# Tuning a minibinder against ribosomal protein eL19

The starting design is a 74-residue minibinder that rests two helices and their connecting loop against large ribosomal subunit protein eL19 from Thermoproteaceae.

Target sequence: MVDVKRLAADILGVGVSRIKISPEAAERLEEVVTKDDVRALIDQGLIWAEPERGVSRGRWRVRHIKKKKGRRRGHGSRKGPRTDEEEAWKEKVRAMRRFLNTLKRKGKLEPRVWRQLYRMVKGNYFRDLDHLKTYINEHKLAKEPVR

Starting binder sequence: GFEGFSKEQREILREIFRAQIRVLNVMRRPVDRRIDELADSDDPDLDEVEALNDEKDAIEDMIDALYRLIRAAR

Predicted starting complex, target first:
Amino acid sequence: MVDVKRLAADILGVGVSRIKISPEAAERLEEVVTKDDVRALIDQGLIWAEPERGVSRGRWRVRHIKKKKGRRRGHGSRKGPRTDEEEAWKEKVRAMRRFLNTLKRKGKLEPRVWRQLYRMVKGNYFRDLDHLKTYINEHKLAKEPVR
Amino acid sequence: GFEGFSKEQREILREIFRAQIRVLNVMRRPVDRRIDELADSDDPDLDEVEALNDEKDAIEDMIDALYRLIRAAR
């Protein structure tokens, strides 16, 4: 049996616990045989690494070293072959962007908070709109709770 | 599909589609850069941000269509 999370962790250079797999990809994991199969799932956005909540100095140093060796040269290959799962992910990102802009237009977010959240959406911090809403409410980032 | 094309012709078509994807990615980068500039400003023009995101989304949709063509031409 192929350990998909371990292979993905090797490819992405992060700990296994930070690897997340889309529920929509779960059935396709049985077809994974090689590292190249795992790379394809990563390129399609079905496998990713979540950033730690607190940025540590050690994590910054590891990322810097990989850049020097060219392993993180350019942007990631998340723009490779597209599937329905990647289209679903794109729509989730679009929904989160629209939601943030709506909140800002209504005056419910300070500009600095909007900018912070916008960057986090771009960095794939949130799984979906519900996760974003929960985060905003837990951290009291909006002037009133969001629904 | 591409049933009327030889194996070599389908490979050439896939290479053409990949070249088009590369051009679209080059076009997308300045759009991304402008969005980042607006997001960093004190009070971004949200209408401009939304228009640029729509442009980015359209480019990404064209790239997705090209990947579907590549898969169909296998």

Binder residues I35, A39, P44 and L46 gather around the target's aromatic pair, W114 and Y118. Acidic binder residues, including D36, D47, D57 and D61, form salt bridges with target lysines and arginines.

All structures and binding effects here are computed and would need to be confirmed by experiment. Each mutant is built on the baseline, the best design so far, and mutated positions always belong to the binder.

## 1. Positions 36 and 57

D to M at position 36, with D to E at position 57, ranks worse. In the baseline, binder D36 pairs with target K122, and binder D57 with target R94 and R97. Methionine removes a charge and glutamate moves one outward, so either could disrupt these salt bridges, but the mutant cannot be placed reliably enough to tell.

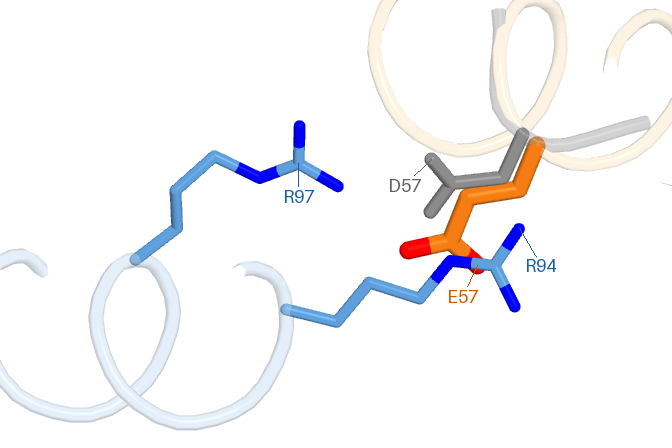
D to E at position 57, overlaid on the baseline pose, with the old side chain gray, the new one orange, and target R94 and R97 blue. Only one of the repeated predictions is pictured each time, with dashes for its possible hydrogen bonds; the text counts only contacts that most of the models share.

## 2. Position 49

V to I at position 49 leaves predicted affinity about the same. Valine only grazes target N101 and Y118, and isoleucine is similarly loose against W114 and Y118. The binder shifts and trades some polar contacts, but the added carbon seems to contribute little packing. Valine stays.

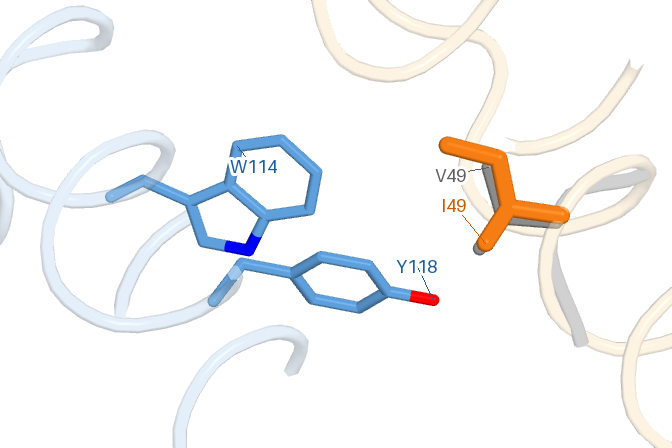
V to I at position 49 in the mutant's pose, with target W114 and Y118.

## 3. Positions 39, 46 and 47

Combining A to Y at position 39, L to Q at position 46 and D to Q at position 47 is computed to be unfavorable. No dependable binding mode emerges. Tyrosine may crowd target W114 and Y118, where alanine fits, while the glutamines replace a hydrophobic contact with W114 and a salt bridge to target R105. Any of these could be responsible.

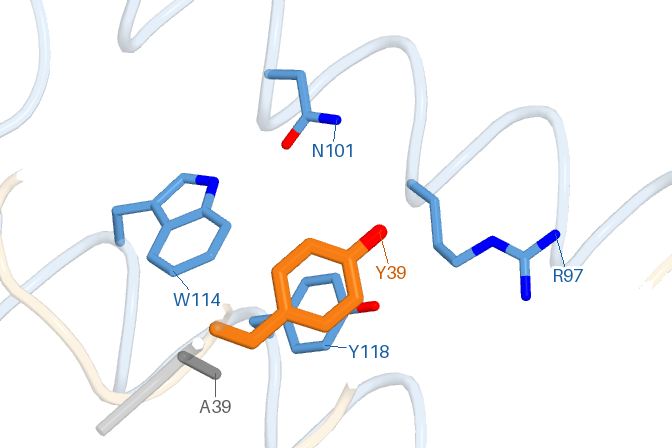
A to Y at position 39, overlaid on the baseline pose, with target R97, N101, W114 and Y118.

## 4. Positions 46, 47 and 61

Predicted affinity decreases with L to V at position 46, D to F at position 47 and D to E at position 61. The mutant's placement is uncertain, leaving only the old contacts as clues. Valine may fall short of target W114, phenylalanine cannot form a salt bridge with target R105, and glutamate may alter the pairing with target K90 and R94.

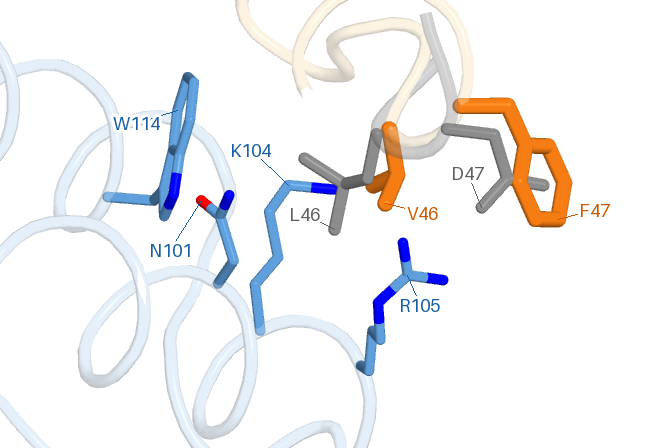
L to V at position 46 and D to F at position 47, overlaid on the baseline pose, with target K104, R105 and W114.

## 5. Positions 67 and 68

Y to Q at position 67 and R to K at position 68 together rank level with the baseline. In a shifted pose, glutamine hydrogen-bonds to the backbone of target D43, replacing tyrosine's contact with target G80. Lysine preserves the salt bridge to target E87 and also meets T83. The exchanges appear to balance, and neither is kept.

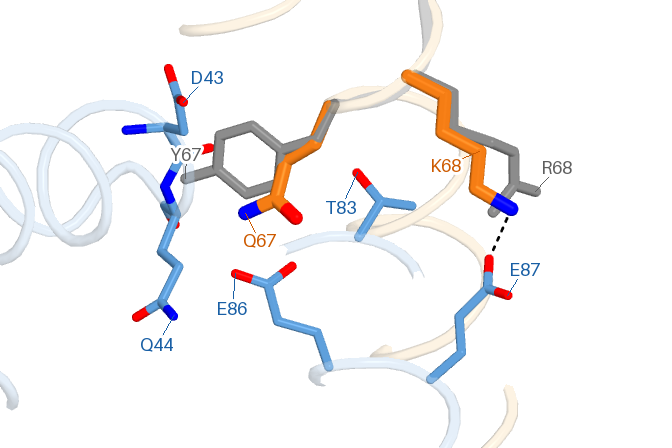
Y to Q at position 67 and R to K at position 68 in the mutant's pose, with target D43, T83 and E87.

## 6. Position 64

D to S at position 64 is predicted to strengthen binding. Aspartate forms salt bridges with target R82 and K90 but also lies near the negative E87. Neutral serine hydrogen-bonds to K90, plausibly keeping a polar link without the repulsion. The binder also shifts, bringing other like charges together, so this explanation is tentative. S64 enters the baseline.

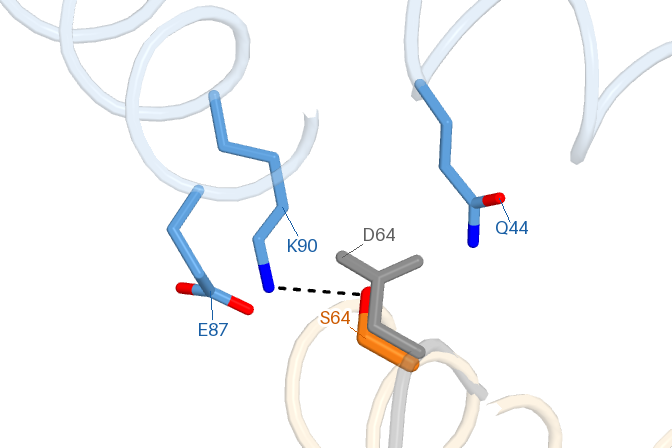
D to S at position 64 in the mutant's pose, with target Q44, E87 and K90.

## 7. Positions 39 and 49

With A to I at position 39 and V to L at position 49, predicted affinity increases sharply. Isoleucine lies against target R115 and Y118, and its backbone hydrogen-bonds to R115. Leucine settles onto target W114 and Y118, whereas valine only brushes N101. Fuller hydrophobic coverage of the aromatic pair is a likely cause, though neither mutation can be credited alone. Both are carried forward.

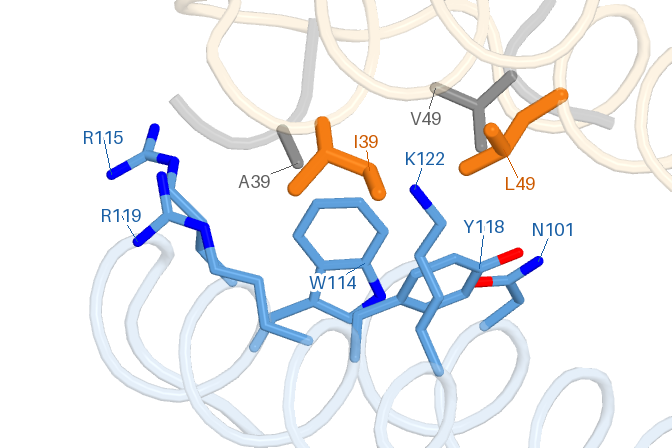
A to I at position 39 and V to L at position 49, with target W114, R115 and Y118.

## 8. Positions 47 and 49

D to W at position 47, with L to F at position 49, ranks far worse. The mutant has no well-defined position on the target. Tryptophan gives up the salt bridge to target R105, and a rigid phenyl ring may not fit where leucine meets target W114 and Y118.

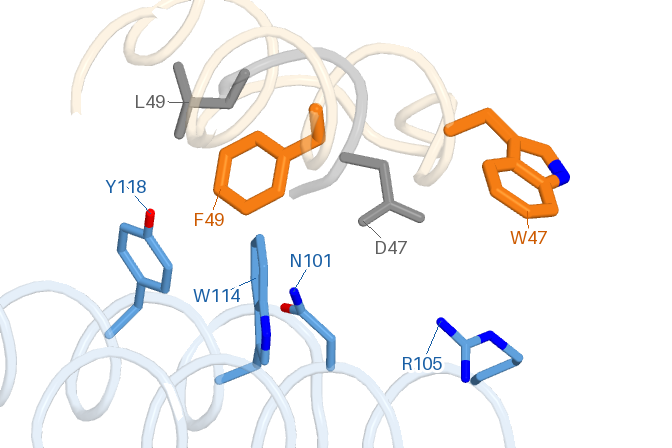
D to W at position 47 and L to F at position 49, with target R105, W114 and Y118.

## 9. Positions 46, 60 and 74

L to E at position 46, E to R at position 60 and R to Y at position 74 are together predicted to weaken binding greatly. The binder adopts a different pose. Its E46 still touches target W114 but pairs with R115, abandoning leucine's contacts with N101, K104 and R105. Position 60 loses its salt bridge to target K90 and lands near the like-charged R105, while position 74 loses its bridge to target E30. The altered charges probably suit the original site poorly.

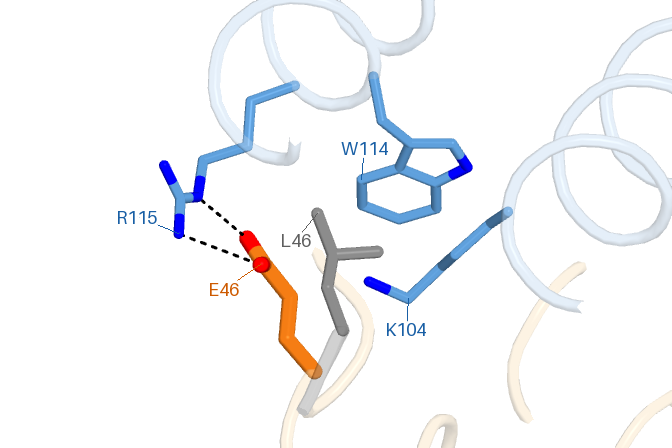
L to E at position 46 in the mutant's pose, with target K104, W114 and R115.

## 10. Positions 20, 60 and 67

The mutant with Q to E at position 20, E to L at position 60 and Y to W at position 67 ranks better. Leucine sacrifices the salt bridge to target K90, but removes a negative charge beside target D43 and nestles against A40, D43 and Q44. Tryptophan keeps tyrosine's packing against target R28 and E31 without its hydrogen bond to D37. Position 20 makes no consistent contact. Relieving repulsion is a plausible explanation, though unproven, and all three mutations join the baseline.

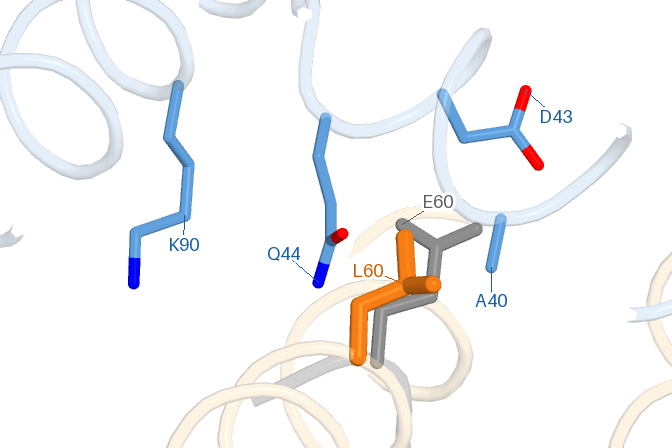
E to L at position 60, with target A40, D43, Q44 and K90.

## 11. Positions 18, 41 and 53

Combining R to S at position 18, S to N at position 41 and N to L at position 53 is computed to be highly unfavorable. Position 18 loses its salt bridge to target E31, and leucine cannot reproduce asparagine's hydrogen bonds to target R97 and Y118. The binder moves, bringing its L53 to target G58 and R59 and switching position 41's backbone bond from target R115 to R61. The lost polar contacts may help hold the baseline in register.

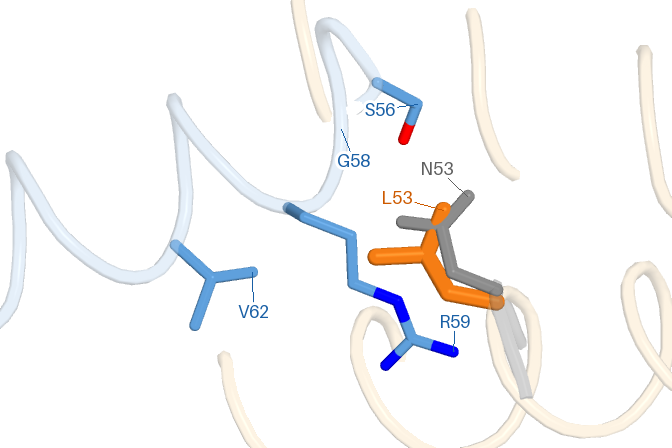
N to L at position 53 in the mutant's pose, with target S56, G58, R59 and V62.

## 12. Positions 25 and 67

N to T at position 25, with W to Y at position 67, is computed to be neutral. Threonine maintains the contact with target D36, and tyrosine those with target R28 and E31, suggesting that both are adequate substitutes. The baseline is unchanged.

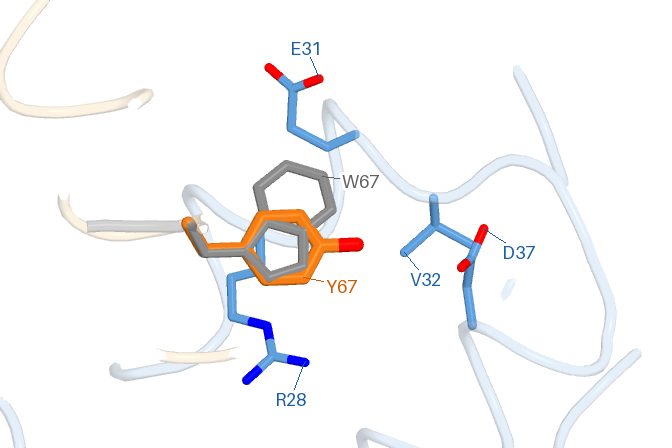
W to Y at position 67, with target R28, E31, V32 and D37.

## 13. Position 39

I to F at position 39 decreases predicted affinity. The ring reaches target W114 and R119 as well as R115 and Y118. However, binder D40 loses its salt bridge to target R119, binder P44 leaves target K104, and binder N53 loses its hydrogen bond to target R97. The extra bulk apparently costs neighboring residues more than it gains.

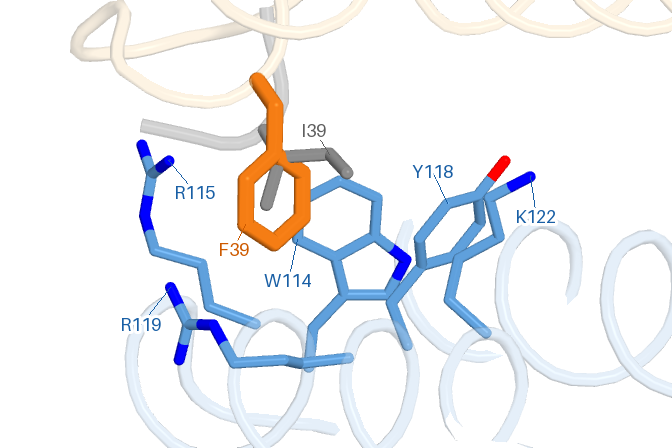
I to F at position 39, with target W114, R115, Y118 and R119.

## 14. Positions 9, 32 and 53

Together, Q to E at position 9, D to S at position 32 and N to D at position 53 rank worse. Serine removes a like charge near target D43, aspartate gains a salt bridge to target R97 while still bonding to Y118, and position 9 has no stable partner. These contacts look helpful and do not explain the result.

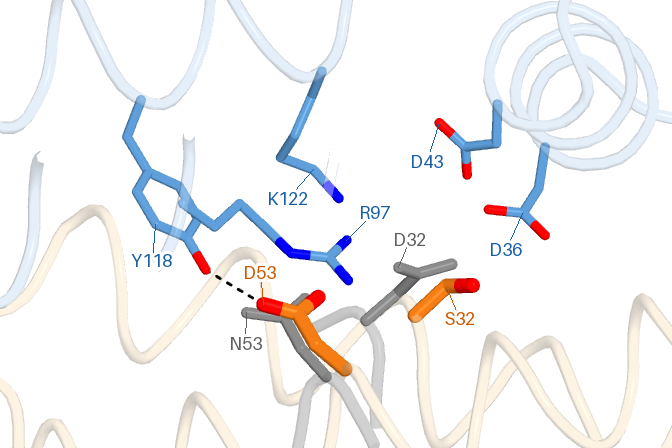
N to D at position 53 and D to S at position 32, with target D36, D43, R97 and Y118.

## 15. Position 67

W to Y at position 67, on its own, ranks about the same. Either ring rests on target R28 and E31. Tyrosine adds a hydrogen bond to target D37, while binder R74 loses its salt bridge to target E31. Both aromatics seem to fit, and tryptophan stays.

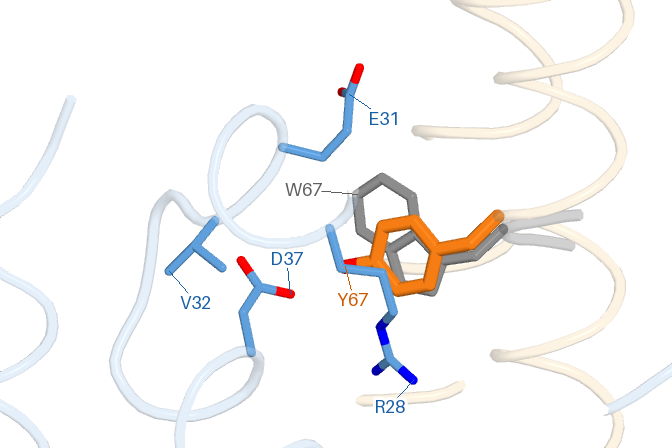
W to Y at position 67, beside target R28, E31 and D37.

## 16. Position 74

R to K at position 74 makes little difference to predicted binding. The salt bridge moves from target E31 to E30, suggesting that this acidic patch accepts either positive side chain. The baseline keeps arginine.

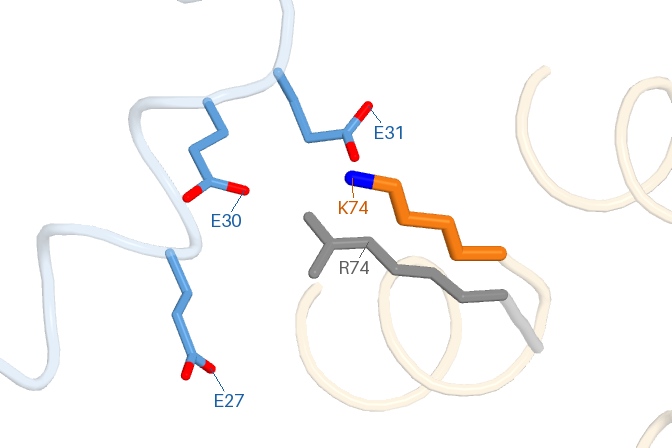
R to K at position 74, with target E27, E30 and E31.

## 17. Position 36

D to L at position 36 is predicted to weaken binding severely. Leucine cannot make aspartate's salt bridge to target K122, and no reliable complex results. This single mutation suggests that the charge pair is an anchor, consistent with the methionine-bearing first mutant.

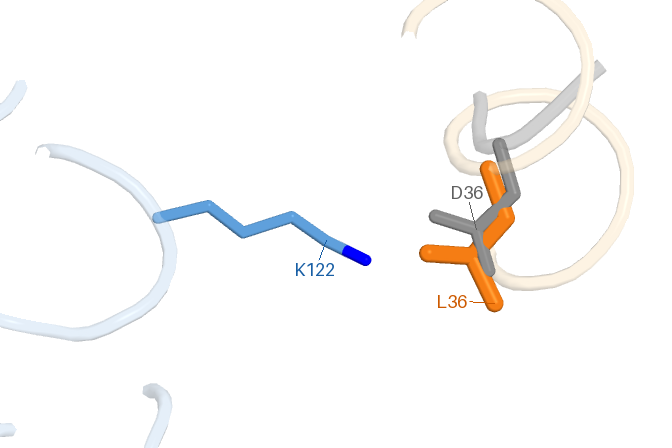
D to L at position 36, overlaid on the baseline pose, with target K122.

## The resulting design

The best design is mutant 10, which ranks far better than the start and carries E20, I39, L49, L60, S64 and W67.

Final binder sequence: GFEGFSKEQREILREIFRAEIRVLNVMRRPVDRRIDELIDSDDPDLDELEALNDEKDAILDMISALWRLIRAAR

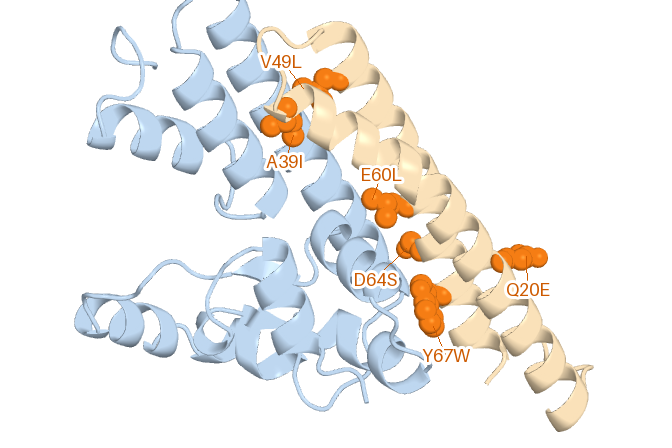
The final complex, with the target pale blue, the binder pale orange and side chains that differ from the start as orange spheres.

## What this target wants

The predictions favor medium-sized aliphatic side chains around target W114 and Y118, supplied by binder I39, L46 and L49. Around that core, they favor acids facing the target's positive charges: above all binder D36 opposite target K122, with less direct evidence for binder D40, D47 and D57. Binder N53 adds hydrogen bonds to target R97 and Y118.

Near the target's acidic residues, the preferred designs have neutral side chains at binder positions 60 and 64. Position 67 accepts tryptophan or tyrosine, and position 74 arginine or lysine.

The clearest things to avoid are a hydrophobic replacement at position 36 and an aromatic ring at position 39. Polar residues at 46, uncharged ones at 47, phenylalanine at 49 and leucine or aspartate at 53 also warrant caution, although each ranks poorly only alongside other mutations.